Student: The target is a bacterial PilZ domain-containing protein: MNKEHSTYDSSWDEDNEELFDKKYAEWENRNWESWLSQNLTFPFEAKCIEDEEGFGGRKSKKSFGIGHVVTVLSIFEEDDLCGIIIKVREGRKTGYGPLCDFEVASKDDSNYWPVREYVVWFANH

The starting nanobody is: QLQLVESGGGLVQAGGSMRLSCAASRNTGDYYVGWHRQAPGKQRELVAKILGQLPLYADSVKGRFTISRDNTKNTVYLQMNSLKVEDTAVYYCAATNKALGSYYWGQGTQVTVSS

The predicted pose of the binder on its target:
């Protein structure tokens, strides 16, 4: 385990409201496409998550399947409608998806918290 | 270079359904392909677009419209359900790739929803 993981304070994602407000202020000034390009290491594994408890409690089958693990290959671009789009691979097939629909497969992955910060910011801004 | 031909427009009653097609003259690879619409006196607005098999929708049509792609025919479809009078517009197919600076438009097809 590297030192960077042991010093990351994840309490903003739990009950530390003061740290969350500080993080959110940082996120508002962050250029997400360039920051993620510089702070993520590709490739990495991520799991497709959908809001199963969203309004109506249903999700269309037109998105990536819930629970599918994909390999994230790169950031494709930032889109006006869905934010950061990633290029992914599942088996021999490649495709695209919005990063906000994914969670990095392991909290031990150095990409976990950078992606989580983005996803929480995107949901709240 | 890339030509887009829309079809499927016409007159429909409110609450009805209609399917638009956009046939491309060649493979559209990493292009967004989709529709914008322009009602009389209004600005052209994005309706829906698809990148690969990833569909994206404007909020005003989510849940009512479905975009899909058949790569064997180089054709993108817009299924429009639960149509409202407010959906009346000329619908333009567009293919865009921002990295290449490429923007192609079809000639448009009229969709008219009567009450």

All structures and binding outcomes here are computed predictions, not experimental measurements.

The first candidate has asparagine in place of the binder's Leu54, numbering sequentially along each chain. This CDR2 leucine rests against the target's Ile85, Tyr96, Gly97 and Pro98. Would the substitution strengthen the binder's grip?

Tutor: No, the predicted grip is far weaker, and no reliable bound arrangement emerges. A polar amide is probably a poor replacement for leucine on this largely nonpolar patch.

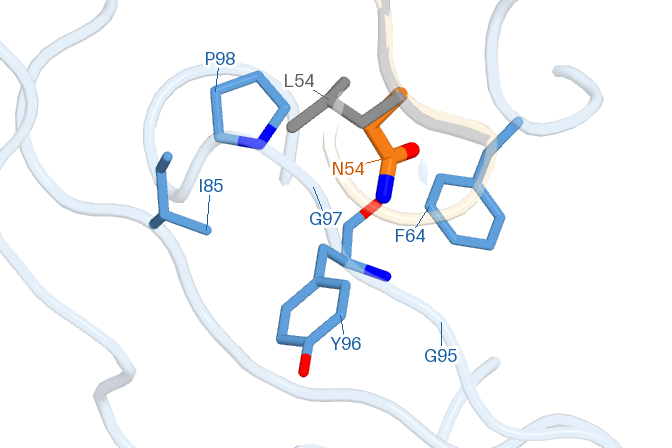
Asparagine (orange) in place of Leu54 (gray), overlaid on the earlier pose, with target residues including Ile85, Tyr96 and Pro98 in blue. These views use one predicted model apiece and draw its polar contacts as dashes; the text follows the consensus of the predictions, so the two can differ.

Student: Asp30, in CDR1, hydrogen-bonds to the target's Tyr96. With glycine in its place, which way does binding move?

Tutor: Steeply downward, in the prediction, and the binder's placement becomes uncertain. Glycine has no side chain to accept that bond, and it may also loosen the loop.

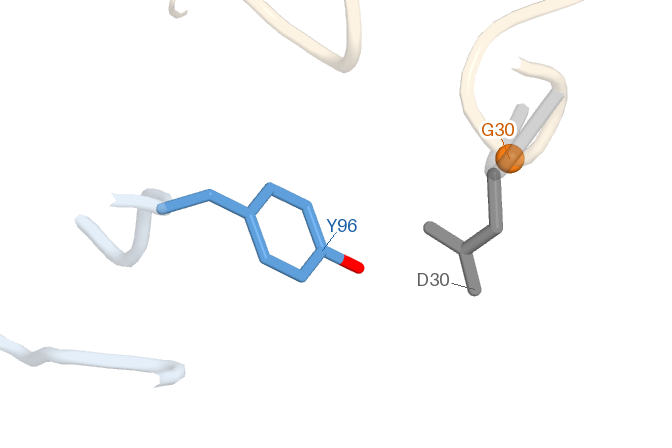
Glycine in place of Asp30, overlaid on the earlier pose beside target Tyr96.

Student: How would you characterise arginine in place of that same Asp30, the partner of target Tyr96?

Tutor: Very unfavourable: predicted binding suffers greatly, with no dependable complex to inspect. Since both removing the side chain and installing a long positive one do badly, the site seems to prefer a short carboxylate.

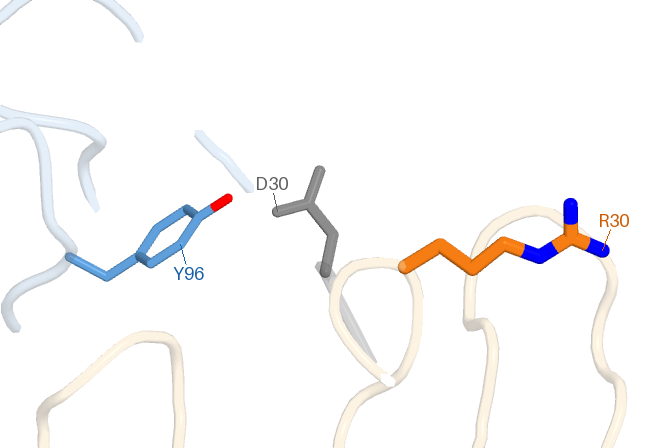
Arginine in place of Asp30, overlaid on the earlier pose beside target Tyr96.

Student: Tyr32, in CDR1, lies against the target's Glu77 and hydrogen-bonds to both it and Asp79. Does asparagine in its place hurt binding?

Tutor: Yes, it is predicted to hurt badly, and no convincing pose results. Asparagine can form hydrogen bonds, but it probably lacks the reach and nonpolar surface to stand in for the ring.

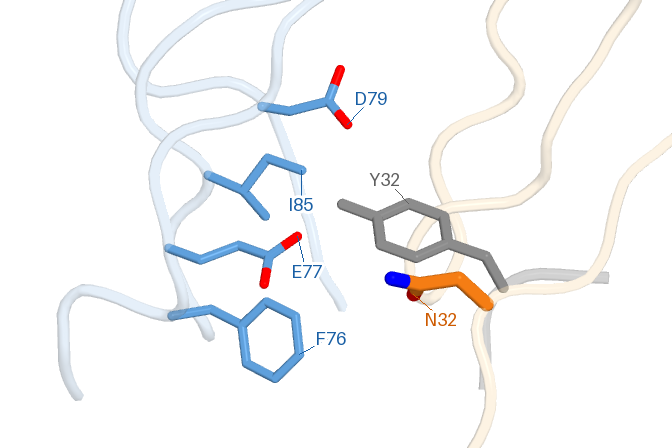
Asparagine in place of Tyr32, overlaid on the earlier pose near target Phe76, Glu77 and Asp79.

Student: Would phenylalanine in place of Leu54 strengthen the hold on the target's Ile85, Tyr96, Gly97 and Pro98?

Tutor: No, the modelled hold weakens, so the starting design remains the running best. The pose is too uncertain to read, but hydrophobicity alone seems insufficient: a broad, flat ring may not fit where leucine does.

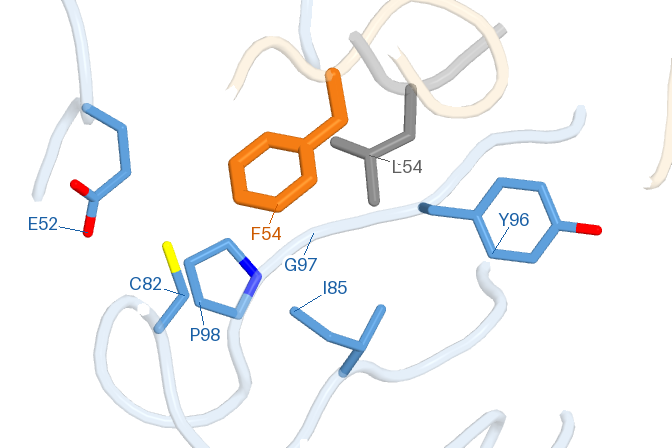
Phenylalanine in place of Leu54, near target Ile85, Tyr96, Gly97 and Pro98.

Student: Leu56, in CDR2, touches the target's Cys82. In which direction does isoleucine in its place take binding?

Tutor: Upward: predicted binding improves, and this candidate becomes the running best. Ile56 touches both Leu81 and Cys82 of the target, perhaps because branching nearer the backbone suits that nonpolar surface. The binder also shifts, losing the bond from its Tyr32 to target Asp79, and the contacts of its Leu46 and Leu51 with target Leu81 and Ile85, respectively.

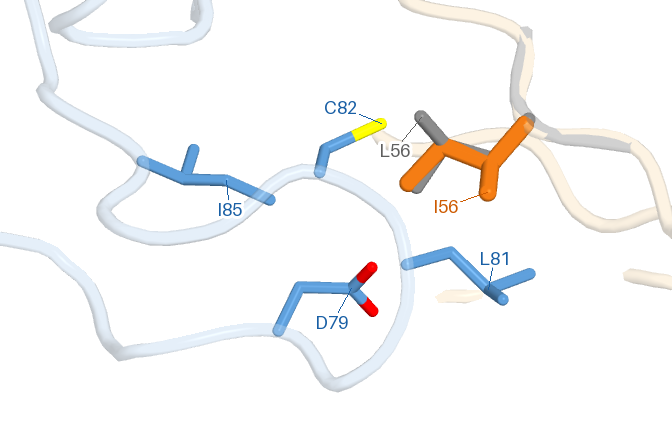
Isoleucine in place of Leu56, with the old binder overlaid on the new pose, near target Leu81 and Cys82.

Student: Gly29, in CDR1, has no consistent contact with the target. What is the effect of tryptophan in its place?

Tutor: Very favourable: computed binding improves greatly, and Trp29 joins Ile56 in the running best. Its ring settles against target Thr94 and the pose moves. The binder's Tyr32 regains target Asp79, its Leu51 regains target Ile85, and its Gln53 hydrogen-bonds to the backbone of target Tyr96. The gain plausibly combines newly covered surface with better seating of the loops.

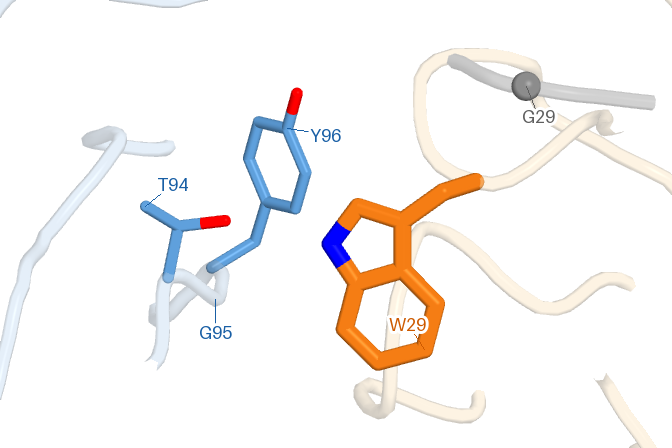
Tryptophan in place of Gly29, near target Thr94, Gly95 and Tyr96.

Student: Pro55, in CDR2, leans on the target's Lys62. Does glutamine in its place hurt?

Tutor: No, it helps predicted binding and is carried forward. Gln55 lies against target Lys61, and their backbones share a hydrogen bond. The binder's Gln53 also touches and bonds to target Ser63, while its Leu51 loses target Ile85. Replacing proline frees a backbone NH and relaxes the chain, which may allow pairing with this target loop.

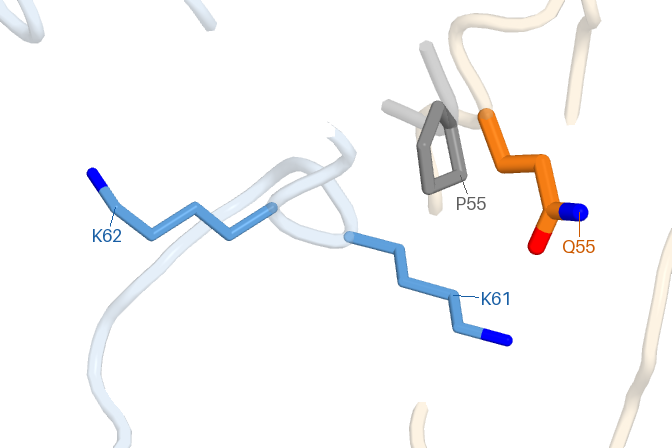
Glutamine in place of Pro55, near target Lys61 and Lys62.

Student: In this running best, Lys98 of CDR3 forms a salt bridge with the target's Glu33. Would asparagine in its place tighten the grip?

Tutor: No, the expected grip is much weaker. Asn98 only grazes target Tyr96, and the pose shifts. The binder's Trp29 loses a hydrogen bond it had been making to target Thr94, and its Asn97 leaves target Phe76. Lysine's length and positive charge probably anchor CDR3 to the helix bearing that glutamate.

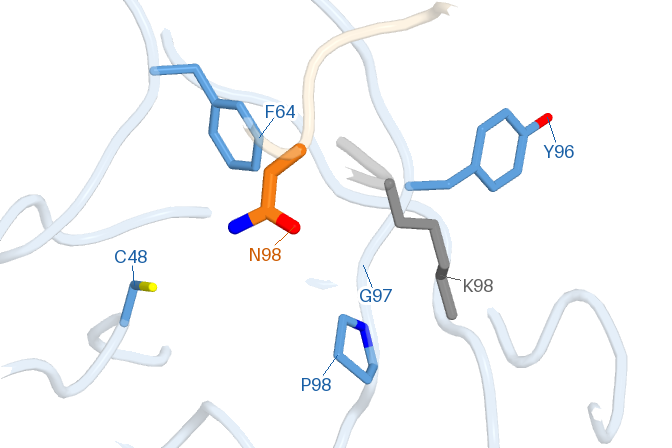
Asparagine in place of Lys98, with the old binder overlaid on the new pose, near target Phe64, Tyr96 and Pro98.

Student: Leu54 still sits on the target's Ile85, Tyr96, Gly97 and Pro98. Which way does binding go with phenylalanine in its place on the present running best?

Tutor: Sharply downward, by prediction, again without a trustworthy pose. The ring does poorly in both backgrounds, which suggests a local mismatch of shape.

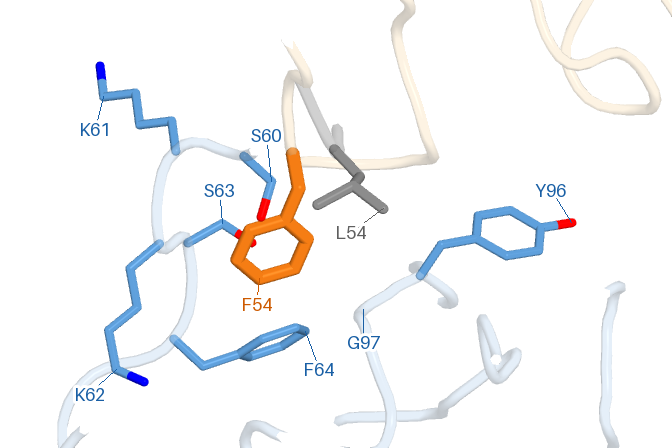
Phenylalanine in place of Leu54, overlaid on the earlier pose near target Phe64, Tyr96 and Gly97.

Student: Tyr32 now touches the target's Phe76 and Glu77 and bonds to its Asp79. How would you describe valine in its place?

Tutor: Neutral: modelled binding is about the same, and the running best keeps tyrosine. Val32 retains only target Phe76. The binder's Leu51 gains target Ile85, its Gln53 trades target Ser63 for Phe64, and its Trp29 loses the bond to target Thr94. Nonpolar contact may be enough here, though asparagine was tried on a different background, so that comparison is loose.

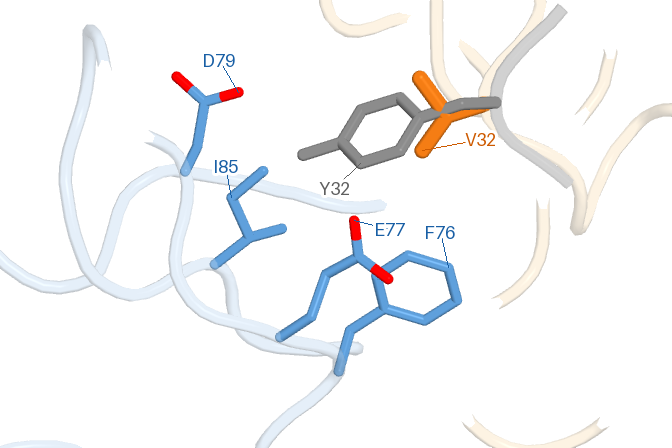
Valine in place of Tyr32, near target Phe76, Glu77, Asp79 and Ile85.

Student: Gly52, in CDR2, only brushes the target's Tyr96. Does serine in its place harm binding?

Tutor: Yes, the predicted harm is severe, and the binder cannot be placed with confidence. So faint a contact doesn't explain that. There may be no room for a side chain, or the loop may need a bend that glycine adopts most easily.

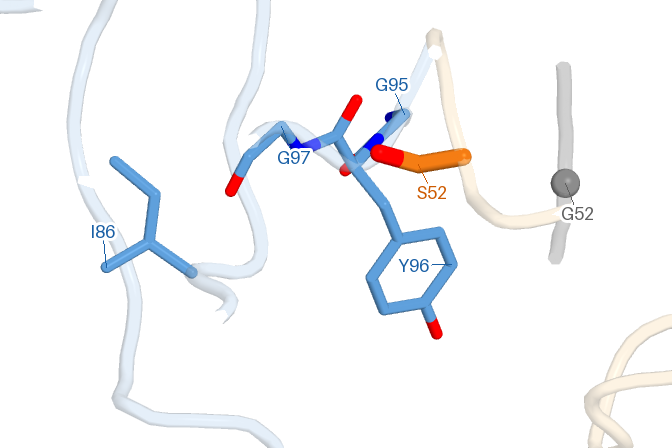
Serine in place of Gly52, overlaid on the earlier pose near target Gly95, Tyr96 and Gly97.

Student: Would isoleucine in place of Leu54 give a firmer hold on the target's Ile85 and its stretch from Tyr96 to Pro98?

Tutor: No, the computed hold is far weaker and the pose doubtful. The two side chains share size and greasiness, so the branch point probably matters. The same exchange that helps at binder position 56 is costly here.

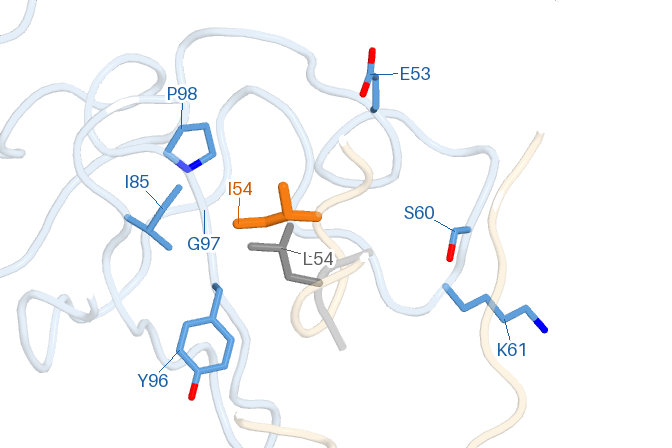
Isoleucine in place of Leu54, near target Ile85, Tyr96, Gly97 and Pro98.

Student: Leu51, in CDR2, nestles against the target's Phe76 and Tyr96. Where does binding head with tyrosine in its place?

Tutor: Downward: predicted binding deteriorates greatly, and no clear docking arrangement remains. A larger ring with a polar tip may crowd the two target aromatics.

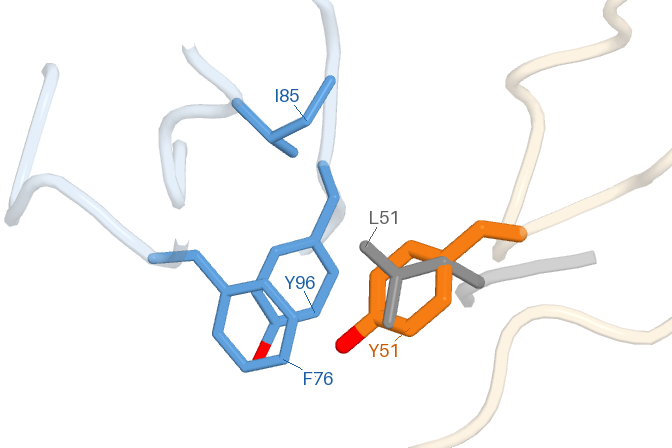
Tyrosine in place of Leu51, near target Phe76, Ile85 and Tyr96.

Student: What is the effect of phenylalanine in place of Tyr32, which contacts target Phe76 and Glu77 and bonds to target Asp79?

Tutor: Neutral: expected binding is essentially unaltered, and tyrosine stays. Phe32 touches target Phe76, Glu77 and Ile85, while the binder's Gln53 lets go of target Ser63. As with valine, the bond to target Asp79 looks dispensable when nonpolar packing remains.

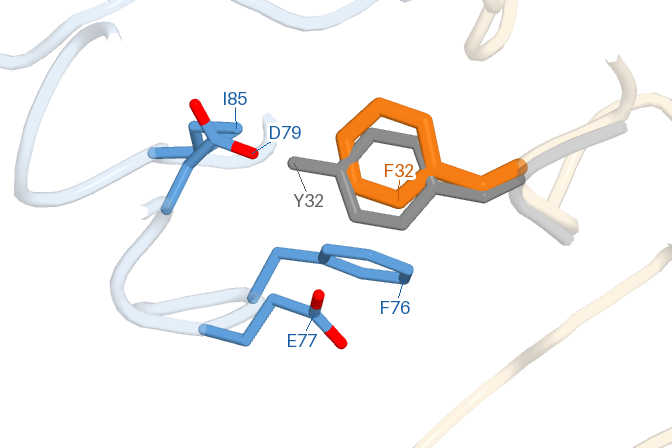
Phenylalanine in place of Tyr32, near target Phe76, Glu77, Asp79 and Ile85.

Student: Tyr57, in CDR2, shares a backbone hydrogen bond with the target's Lys59. Does aspartate in its place hurt?

Tutor: Yes, modelled binding suffers heavily. Asp57 loses that bond and merely skims target Lys59 and Leu81. The binder's Gln53 leaves target Ser63 for the backbone of target Lys62, a residue that binder Gln55 now touches too. Tyrosine may help hold the backbone in register, and a nearby lysine does not guarantee aspartate a salt bridge.

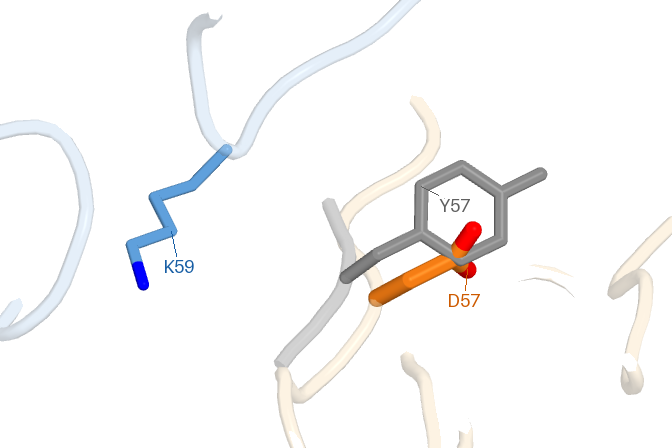
Aspartate in place of Tyr57, beside target Lys59.

Student: Trp29 hydrogen-bonds to the target's Thr94. Would phenylalanine in its place strengthen binding?

Tutor: No, predicted binding is much weaker, with no credible pose. Phenylalanine is aromatic but lacks both the indole NH and some of its breadth, and either loss could be responsible.

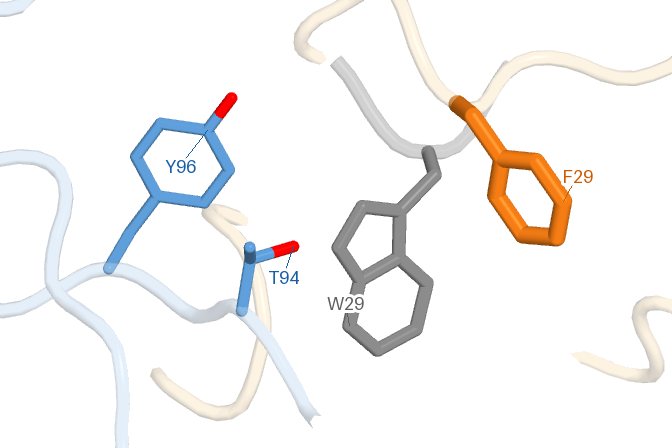
Phenylalanine in place of Trp29, overlaid on the earlier pose near target Thr94 and Tyr96.

Student: Gln55 rests on the target's Lys61 and pairs with its backbone. Which way does isoleucine in its place move binding?

Tutor: Far downward, in the prediction. Ile55 still touches target Lys61, but the backbone bond disappears. The binder's Trp29 also loses its bond to target Thr94, though its Lys98 gains a backbone hydrogen bond with target Glu77. Isoleucine has a backbone NH too, so removing proline seems insufficient; its branching may disturb the pairing.

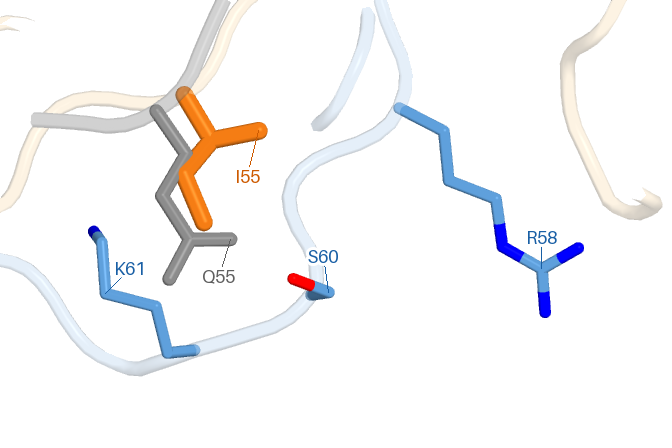
Isoleucine in place of Gln55, near target Arg58, Ser60 and Lys61.

Student: How would you characterise isoleucine in place of Leu51, which touches the target's Phe76 and Tyr96?

Tutor: Strongly unfavourable for computed binding. Ile51 keeps target Phe76 but loses Tyr96, and the pose shifts. The binder's Gln53 loses its bond to target Ser63, and its Asn97 comes off target Phe76. Given tyrosine's result as well, leucine's shape seems particularly suited to spanning both rings.

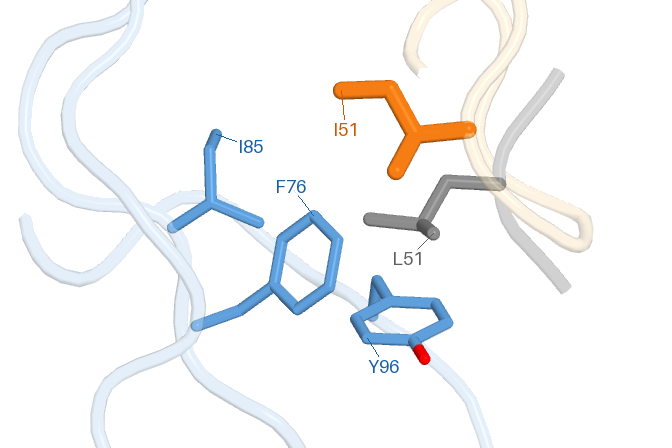
Isoleucine in place of Leu51, near target Phe76, Ile85 and Tyr96.

Student: Which candidate is best overall?

Tutor: The one with tryptophan in place of Gly29, glutamine in place of Pro55 and isoleucine in place of Leu56. It is predicted to bind far better than the start, with a confidently modelled interface.

Its sequence is: QLQLVESGGGLVQAGGSMRLSCAASRNTWDYYVGWHRQAPGKQRELVAKILGQLQIYADSVKGRFTISRDNTKNTVYLQMNSLKVEDTAVYYCAATNKALGSYYWGQGTQVTVSS

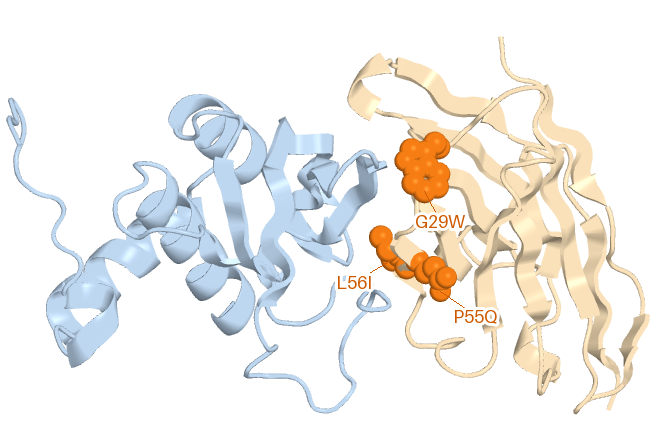
The whole final complex, with the target pale blue, the binder pale orange and the side chains that differ from the start as orange spheres.

Student: What does this target want from a binder?

Tutor: The predictions favour a closely fitted nonpolar centre in CDR2: Leu51 against target Phe76 and Tyr96, Leu54 against target Ile85 and Tyr96 through Pro98, and Ile56 against target Leu81 and Cys82. Alongside, they favour glycine at binder position 52, with Gln55 and Tyr57 pairing with the target's backbone at Lys61 and Lys59.

Around that centre they favour matched polar partners. Binder Trp29 bonds to target Thr94, binder Asp30 meets target Lys87 and Tyr96, and binder Lys98 reaches target Glu33. Binder Lys49 also bridges to target Asp79, though no substitution tests it. Binder position 32 is more forgiving, accepting tyrosine, phenylalanine or valine in the best design.

They argue against reshaping either leucine, adding a side chain at 52, shrinking Trp29, removing the charges at 30 and 98, placing isoleucine at 55, or putting short polar residues at 32 and 57.